Mutating a minibinder against a Cytophagia nucleoid-associated protein

The target was nucleoid-associated protein CMB91_00475 from Cytophagia.

Target sequence: MLDMMKMMGKIKEAQEKMKKIKDELDTIELKSESGAGLVSVHINGKKEILSINIDKSILDEKEMLQDLVVAATNKALNDIDIKIKEHMKEKTGDILPNIPGFDMGNLFK

Starting binder sequence: SAQELEAFARQLASFVKDLIRFTYVFKGEDAAEEAIAGITLEEAEERARAMFPGDPDMVRRLGRLLYDFIQQ

In silico complex, binder last:
Amino acid sequence: MLDMMKMMGKIKEAQEKMKKIKDELDTIELKSESGAGLVSVHINGKKEILSINIDKSILDEKEMLQDLVVAATNKALNDIDIKIKEHMKEKTGDILPNIPGFDMGNLFK
Amino acid sequence: SAQELEAFARQLASFVKDLIRFTYVFKGEDAAEEAIAGITLEEAEERARAMFPGDPDMVRRLGRLLYDFIQQ
Repeated sequence: MLDMMKMMGKIKEAQEKMKKIKDELDTIELKSESGAGLVSVHINGKKEILSINIDKSILDEKEMLQDLVVAATNKALNDIDIKIKEHMKEKTGDILPNIPGFDMGNLFK
Repeated sequence: SAQELEAFARQLASFVKDLIRFTYVFKGEDAAEEAIAGITLEEAEERARAMFPGDPDMVRRLGRLLYDFIQQ
């Protein structure tokens, strides 16, 4: 009974930590390239494309440009997923409340 | 009190769902929702038993409420 109120506080704190970790996603960024750097895509952890850089040498090569933009964009989407998952996995241990039944080895079986 | 138990169960159910969605990020949102939908009354009671060992009435009451709120 007293323990329930303390557990509620710890649960609330853990939920706030999860929200903060998710809110940090826009600080995760990377660039992915295609065509040996002829196209690069800059993306963040909220999957917002921040910029696309296209080498001047291919501006007159419509089909090549289109193909390389598709490739760099898809690579960026895949690469950022990996980085998001690493970020979430790294932070998961910080979330678990210090209450019975919520330790690293005893999350829902 | 019954009101305190209900409030606790509601908060705990919310946390369980949040935690599953958070830890399932690399398996996808659909997998997280399927895992939530698959939570059984027995699993909810096991969670309650970990918190209140030796109190079978509390385990049943909390387990039932937790299960119901998770599956809302």

Nothing here was measured experimentally; all structures and binding effects are computed predictions.

The first design combined L12F and F22A in helix 1 with A44K in helix 3. Binder Leu12 had touched target Ile11 and Phe102, Phe22 had lain against target Met18, Ile21, Met88, Thr92 and Ile95, and Ala44 had grazed target Phe108. The predicted interaction lost strength against the parent, meaning the best design so far. Binder Phe12 added target Ile99 and Lys44 hydrogen-bonded to the target's Lys109 backbone, but Ala22 kept only target Met18. Removing a broadly packed ring probably outweighed the additions.

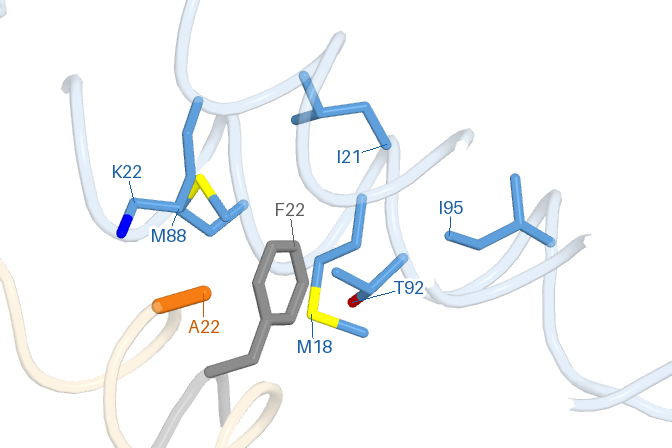
F22A near target Met18, Ile21 and Met88, with the old side chain gray, the new one orange and target residues blue. Here and below, any dashes link polar atoms that lie close in one sampled model; a bond that most other predictions lack is treated as absent in the text.

The next design carried A7W, R47F and A50I. Binder Arg47 had hydrogen-bonded to the target backbone at Gly101 and Asn106 and touched Phe102 and Phe108; both alanines had made only glancing contact. The variant's predicted affinity decreased. Trp7 met target Met8, Phe47 target Phe102 and Leu107, and Ile50 target Gly101. Binder Leu12 lost its packing, which may have contributed, but no single mutation could be blamed.

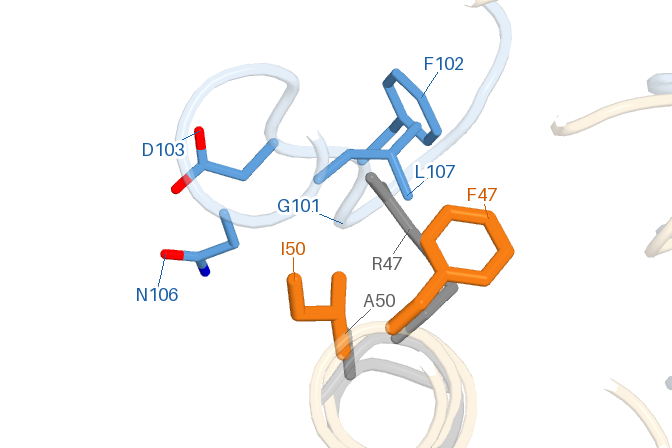
R47F and A50I near target Gly101, Phe102 and Leu107, with the old binder overlaid on the new pose.

F26Y and R47V changed the same arginine along with a helix 1 ring that had rested on target Lys85. Binding was predicted to improve, and this design became the parent. Binder Tyr26 packed against target Ile84 and Lys85 and made a backbone hydrogen bond with target Lys47, while binder Val47 kept only target Phe102. New helix 1 contacts with target Lys91, Thr92 and Met104 suggested a better overall fit.

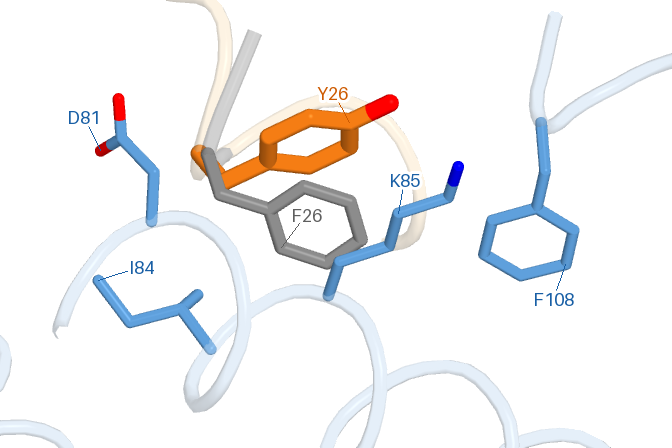
F26Y near target Asp81, Ile84 and Lys85, with the old binder overlaid on the new pose.

L12V and F15H altered the middle of helix 1, where Leu12 had skimmed target Ile11 and Phe15 had sat among target Ile11, Gln15, Met18 and Phe102. The modelled interaction was far weaker than the parent's. The binder could not be placed reliably, so its contacts were unknown. A polar histidine plausibly suited this largely hydrophobic site poorly.

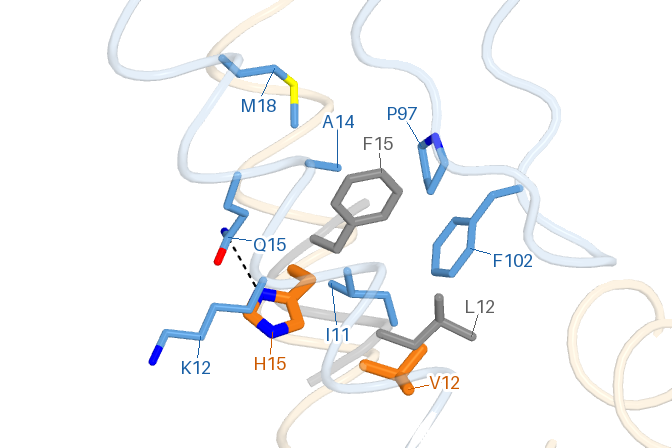
F15H and L12V near target Ile11, Gln15, Met18 and Phe102.

Y26F removed the hydroxyl from the binder tyrosine beside target Lys47, Ile84 and Lys85. Predicted affinity was roughly maintained, and the parent was kept. Phe26 touched target Asp81, Ile84 and Lys85 without the hydrogen bond. Since this variant differed from the start only by R47V, the valine substitution probably accounted for most of the earlier gain.

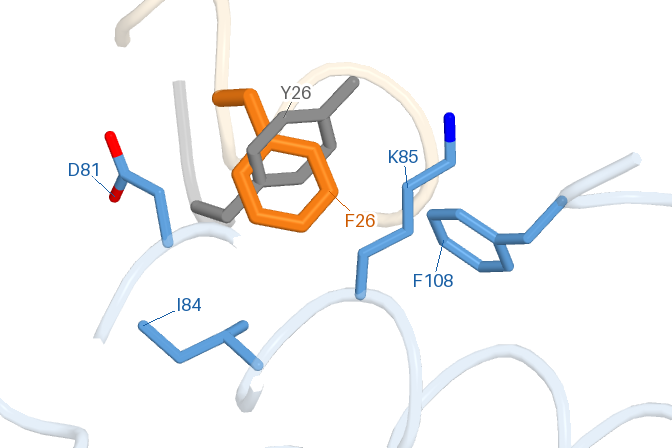
Y26F near target Asp81, Ile84 and Lys85.

E4Y, A7T and D18R followed in helix 1. Glu4 had brushed target Met1 and Met4, Ala7 had grazed target Met8, and Asp18 had hydrogen-bonded to target Gln15. Binding was predicted to weaken relative to the parent. Tyr4 rested on target Met1 and Thr7 remained marginal. Arg18 touched target Gln15, but the hydrogen bonds from binder positions 14 and 18 were gone, a possible cause of the decline.

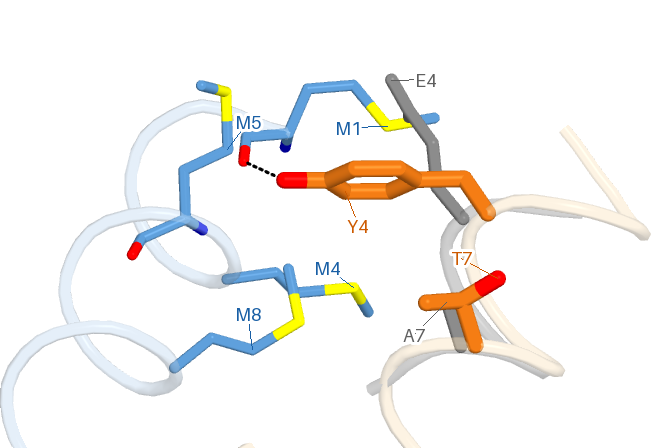
E4Y and A7T near target Met1, Met4 and Met8.

Another design joined Q11R, D18W and L19M. Binder Gln11 and Asp18 had both hydrogen-bonded to target Gln15, and Leu19 had nestled among target Met18, Leu96, Phe102 and Met104. The predicted interaction lost much of its strength. Arg11 met target Met8, Trp18 lay across target Gln15, Met18 and Lys19, and Met19 missed target Phe102. With binder Ser14 also disengaged, target Gln15 lost its hydrogen-bond partners, which the new packing apparently could not replace.

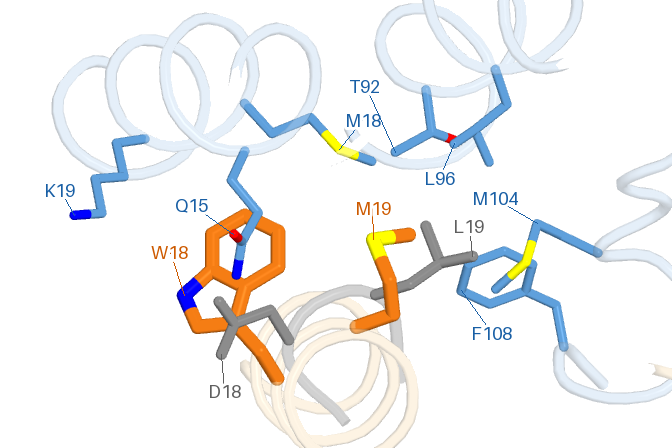
L19M and D18W near target Gln15, Met18, Lys19 and Leu96.

L19R and V25A replaced that leucine and a helix 1 valine that had touched target Lys22, Leu25 and Met88. Predicted affinity fell sharply. No dependable pose emerged, but burying a charge among hydrophobic side chains is costly and was a likely contributor.

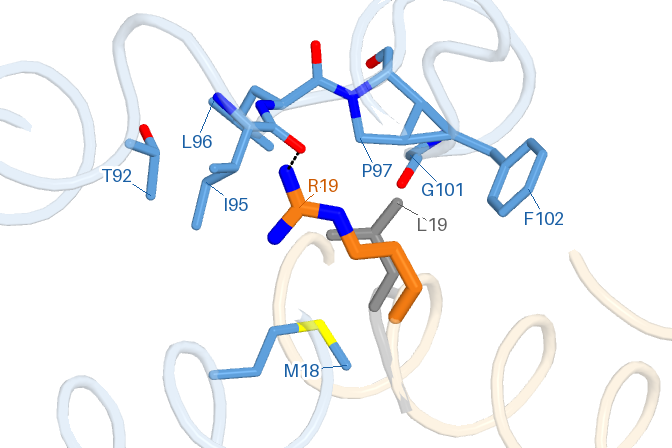
L19R near target Met18, Leu96 and Phe102.

Q11S, L19Q and K27M came next. Binder Gln11 had contacted target Ile11 and Gln15, Leu19 had occupied its hydrophobic site, and Lys27 had lacked a stable partner. Binding was predicted to weaken greatly. Ser11 touched target Met8, Met27 stayed unengaged, and Gln19 reached only target Met104 and Phe108. The polar amide's withdrawal from target Met18, Leu96 and Phe102 seemed the likeliest cause.

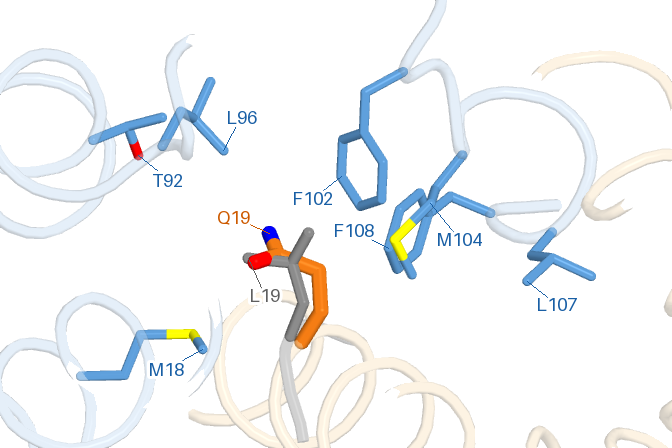
L19Q near target Met18, Leu96, Met104 and Phe108.

Q11S was then made alone, replacing the glutamine that had touched target Ile11 and hydrogen-bonded to Gln15. The predicted interaction gained strength, making this the new parent. Ser11 met target Met8, while binder Phe22 gained target Lys22 and binder Met51 gained target Phe102. These shifts did not clearly explain the gain, but the result pointed away from serine as the cause of the preceding loss.

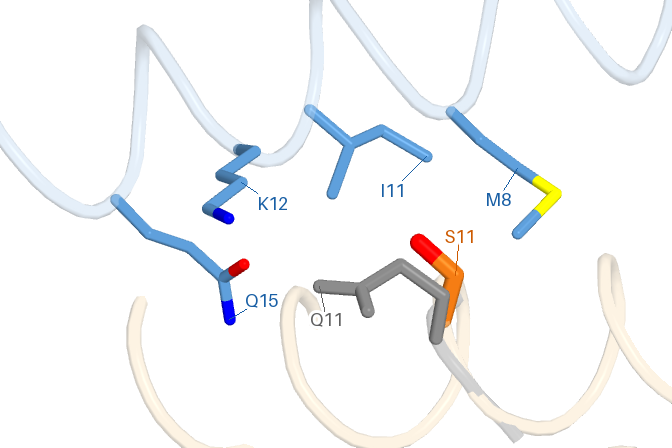
Q11S near target Met8, Ile11 and Gln15.

S11V and F22W changed the serine beside target Met8 and the ring surrounded by target Met18, Ile21, Lys22, Met88, Lys91 and Ile95. The variant's computed affinity decreased steeply. Val11 added target Ile11 and Lys12, and Trp22 kept most neighbours and hydrogen-bonded to target Thr92, but contacts elsewhere with target Leu107 and Phe108 disappeared. The extra bulk may have shifted the fit, although neither mutation was isolated.

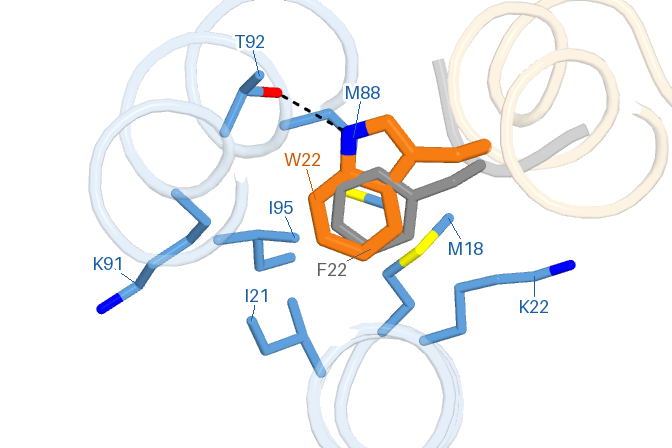
F22W near target Met18, Met88, Thr92 and Ile95.

F15T replaced the binder ring lying among target Ile11, Gln15, Met18, Leu96, Ile99 and Phe102. Binding was predicted to be far weaker than the parent's. Thr15 kept target Ile11 and Met18 and hydrogen-bonded to Gln15, while binder Ser14 and Asp18 lost their bonds to that glutamine. Threonine was probably too small and polar to bridge to target Leu96, Ile99 and Phe102.

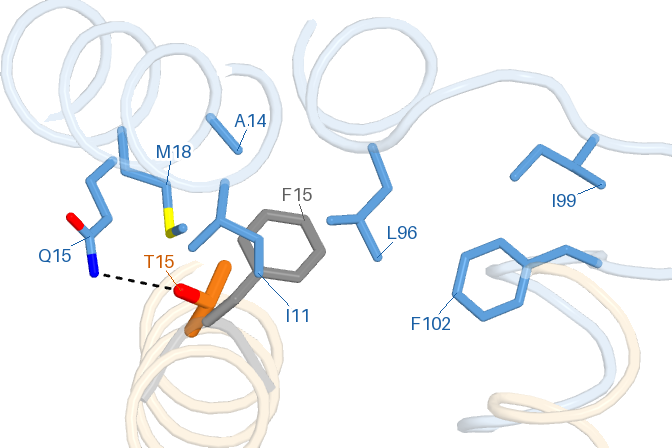
F15T near target Ile11, Gln15, Leu96 and Phe102.

E4M changed a glutamate near the start of helix 1 that had only brushed target Met4. The modelled interaction kept about the same strength, and the parent stayed. The new methionine packed against target Met4 and Met5, suggesting that added contact at this edge was worth little.

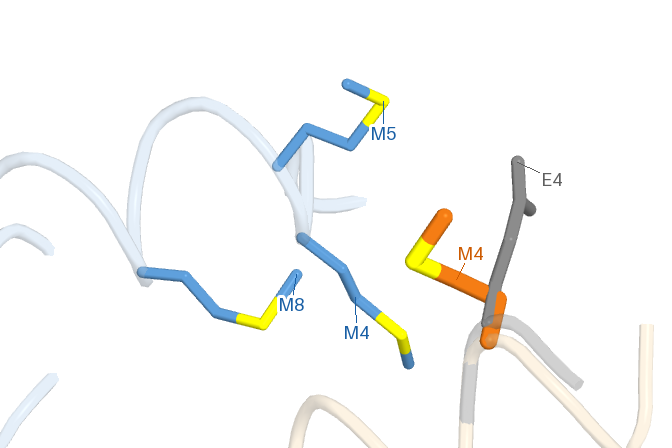
E4M near target Met4, Met5 and Met8.

V25L was paired with M51L in helix 3. Binder Val25 had touched target Leu25 and Met88, and Met51 had touched target Leu2, Met7 and Phe102. Predicted affinity dropped greatly. The new leucine at 25 exchanged target Leu25 for Lys22, and Leu51 lost target Met7. Binder Val16 and Leu19 also parted from target Phe102, so these conservative changes may have disturbed the central packing.

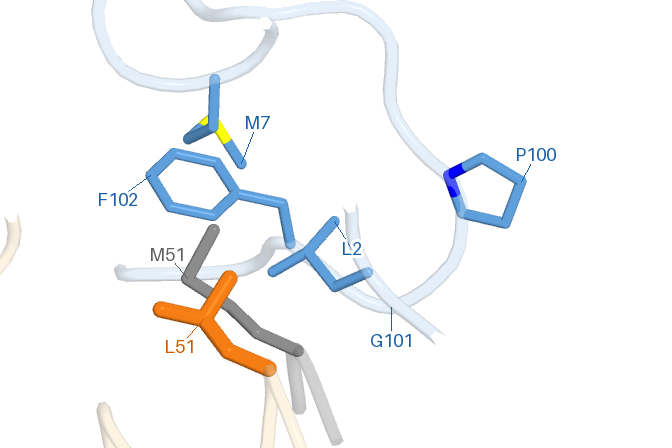
M51L near target Leu2, Met7 and Phe102.

S11Q, Y24Q and M51Y altered the serine beside target Met8, a helix 1 tyrosine resting on target Phe108, and the same methionine. Binding was predicted to improve, and all three mutations were carried forward. Gln11 regained target Ile11 and its hydrogen bond to Gln15, and binder Gln24 and Thr23 bonded to the target's Leu107 backbone. Tyr51 packed against target Leu2, Met7 and Pro100 and bonded to that proline's backbone. Satisfying these backbone groups plausibly helped, though the credit could not be divided.

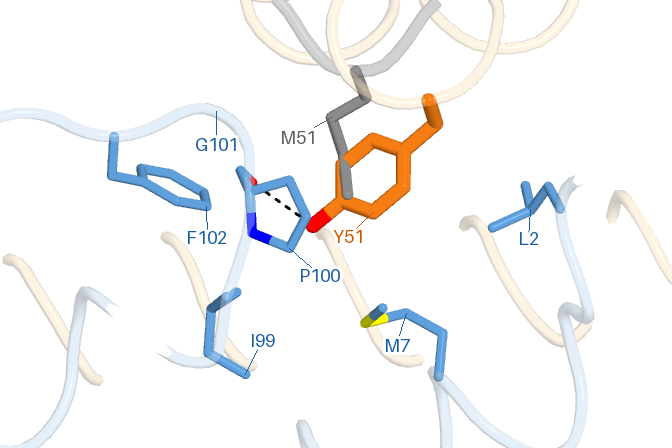
M51Y near target Leu2, Met7 and Pro100.

E4W and V47Y enlarged the glutamate grazing target Met4 and the valine touching target Phe102. The predicted interaction stayed about as strong, and the parent was retained. Trp4 met target Met1 and Met4, while Tyr47 still touched only target Phe102. Both sites seemed to accommodate a ring without rewarding it.

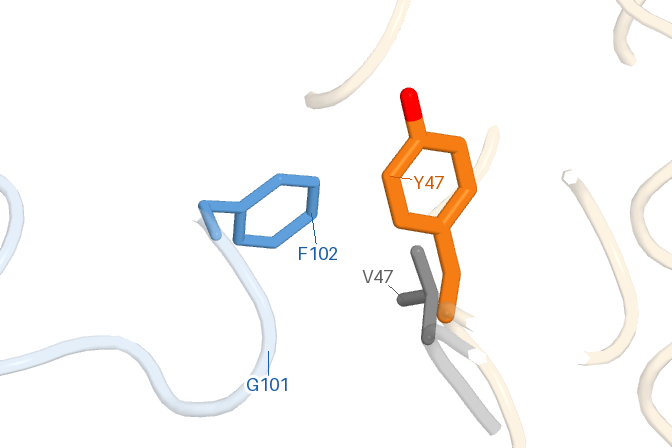
V47Y near target Gly101 and Phe102.

The best design overall carried Y24Q, F26Y, R47V and M51Y, and was predicted to bind far better than the starting binder.

Final binder sequence: SAQELEAFARQLASFVKDLIRFTQVYKGEDAAEEAIAGITLEEAEEVARAYFPGDPDMVRRLGRLLYDFIQQ

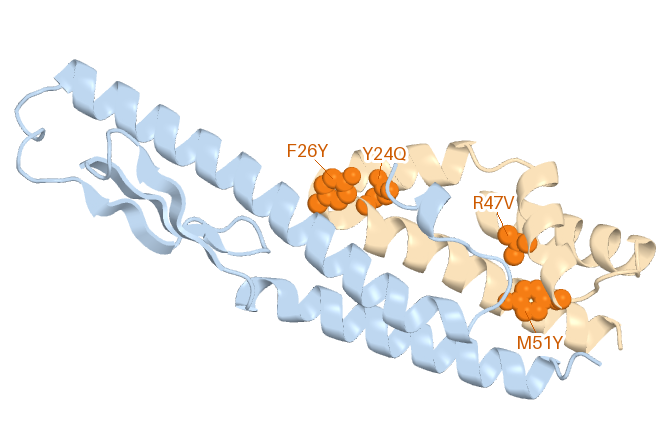
The final complex, with the target pale blue, the binder pale orange and side chains that differ from the start as orange spheres.

The predictions favored a hydrophobic face on binder helix 1, with Phe15, Leu19 and Phe22 bridging target Met18 and the stretch from Met88 to Leu107, flanked by binder Phe8, Val25 and either aromatic ring tried at 26. Binder Ser14 and Asp18 supplied hydrogen bonds to target Gln15, while position 11 accepted serine or glutamine. Valine was preferred to arginine at binder position 47, and Gln24 and Tyr51, introduced together with Gln11, offered polar groups to the target backbone. Extra bulk at binder position 4 brought no predicted benefit. The designs to avoid, judged mostly from combined mutations, put polar residues at 15 or 19, shrank or enlarged Phe22, stripped target Gln15 of its partners, or paired leucines at binder positions 25 and 51.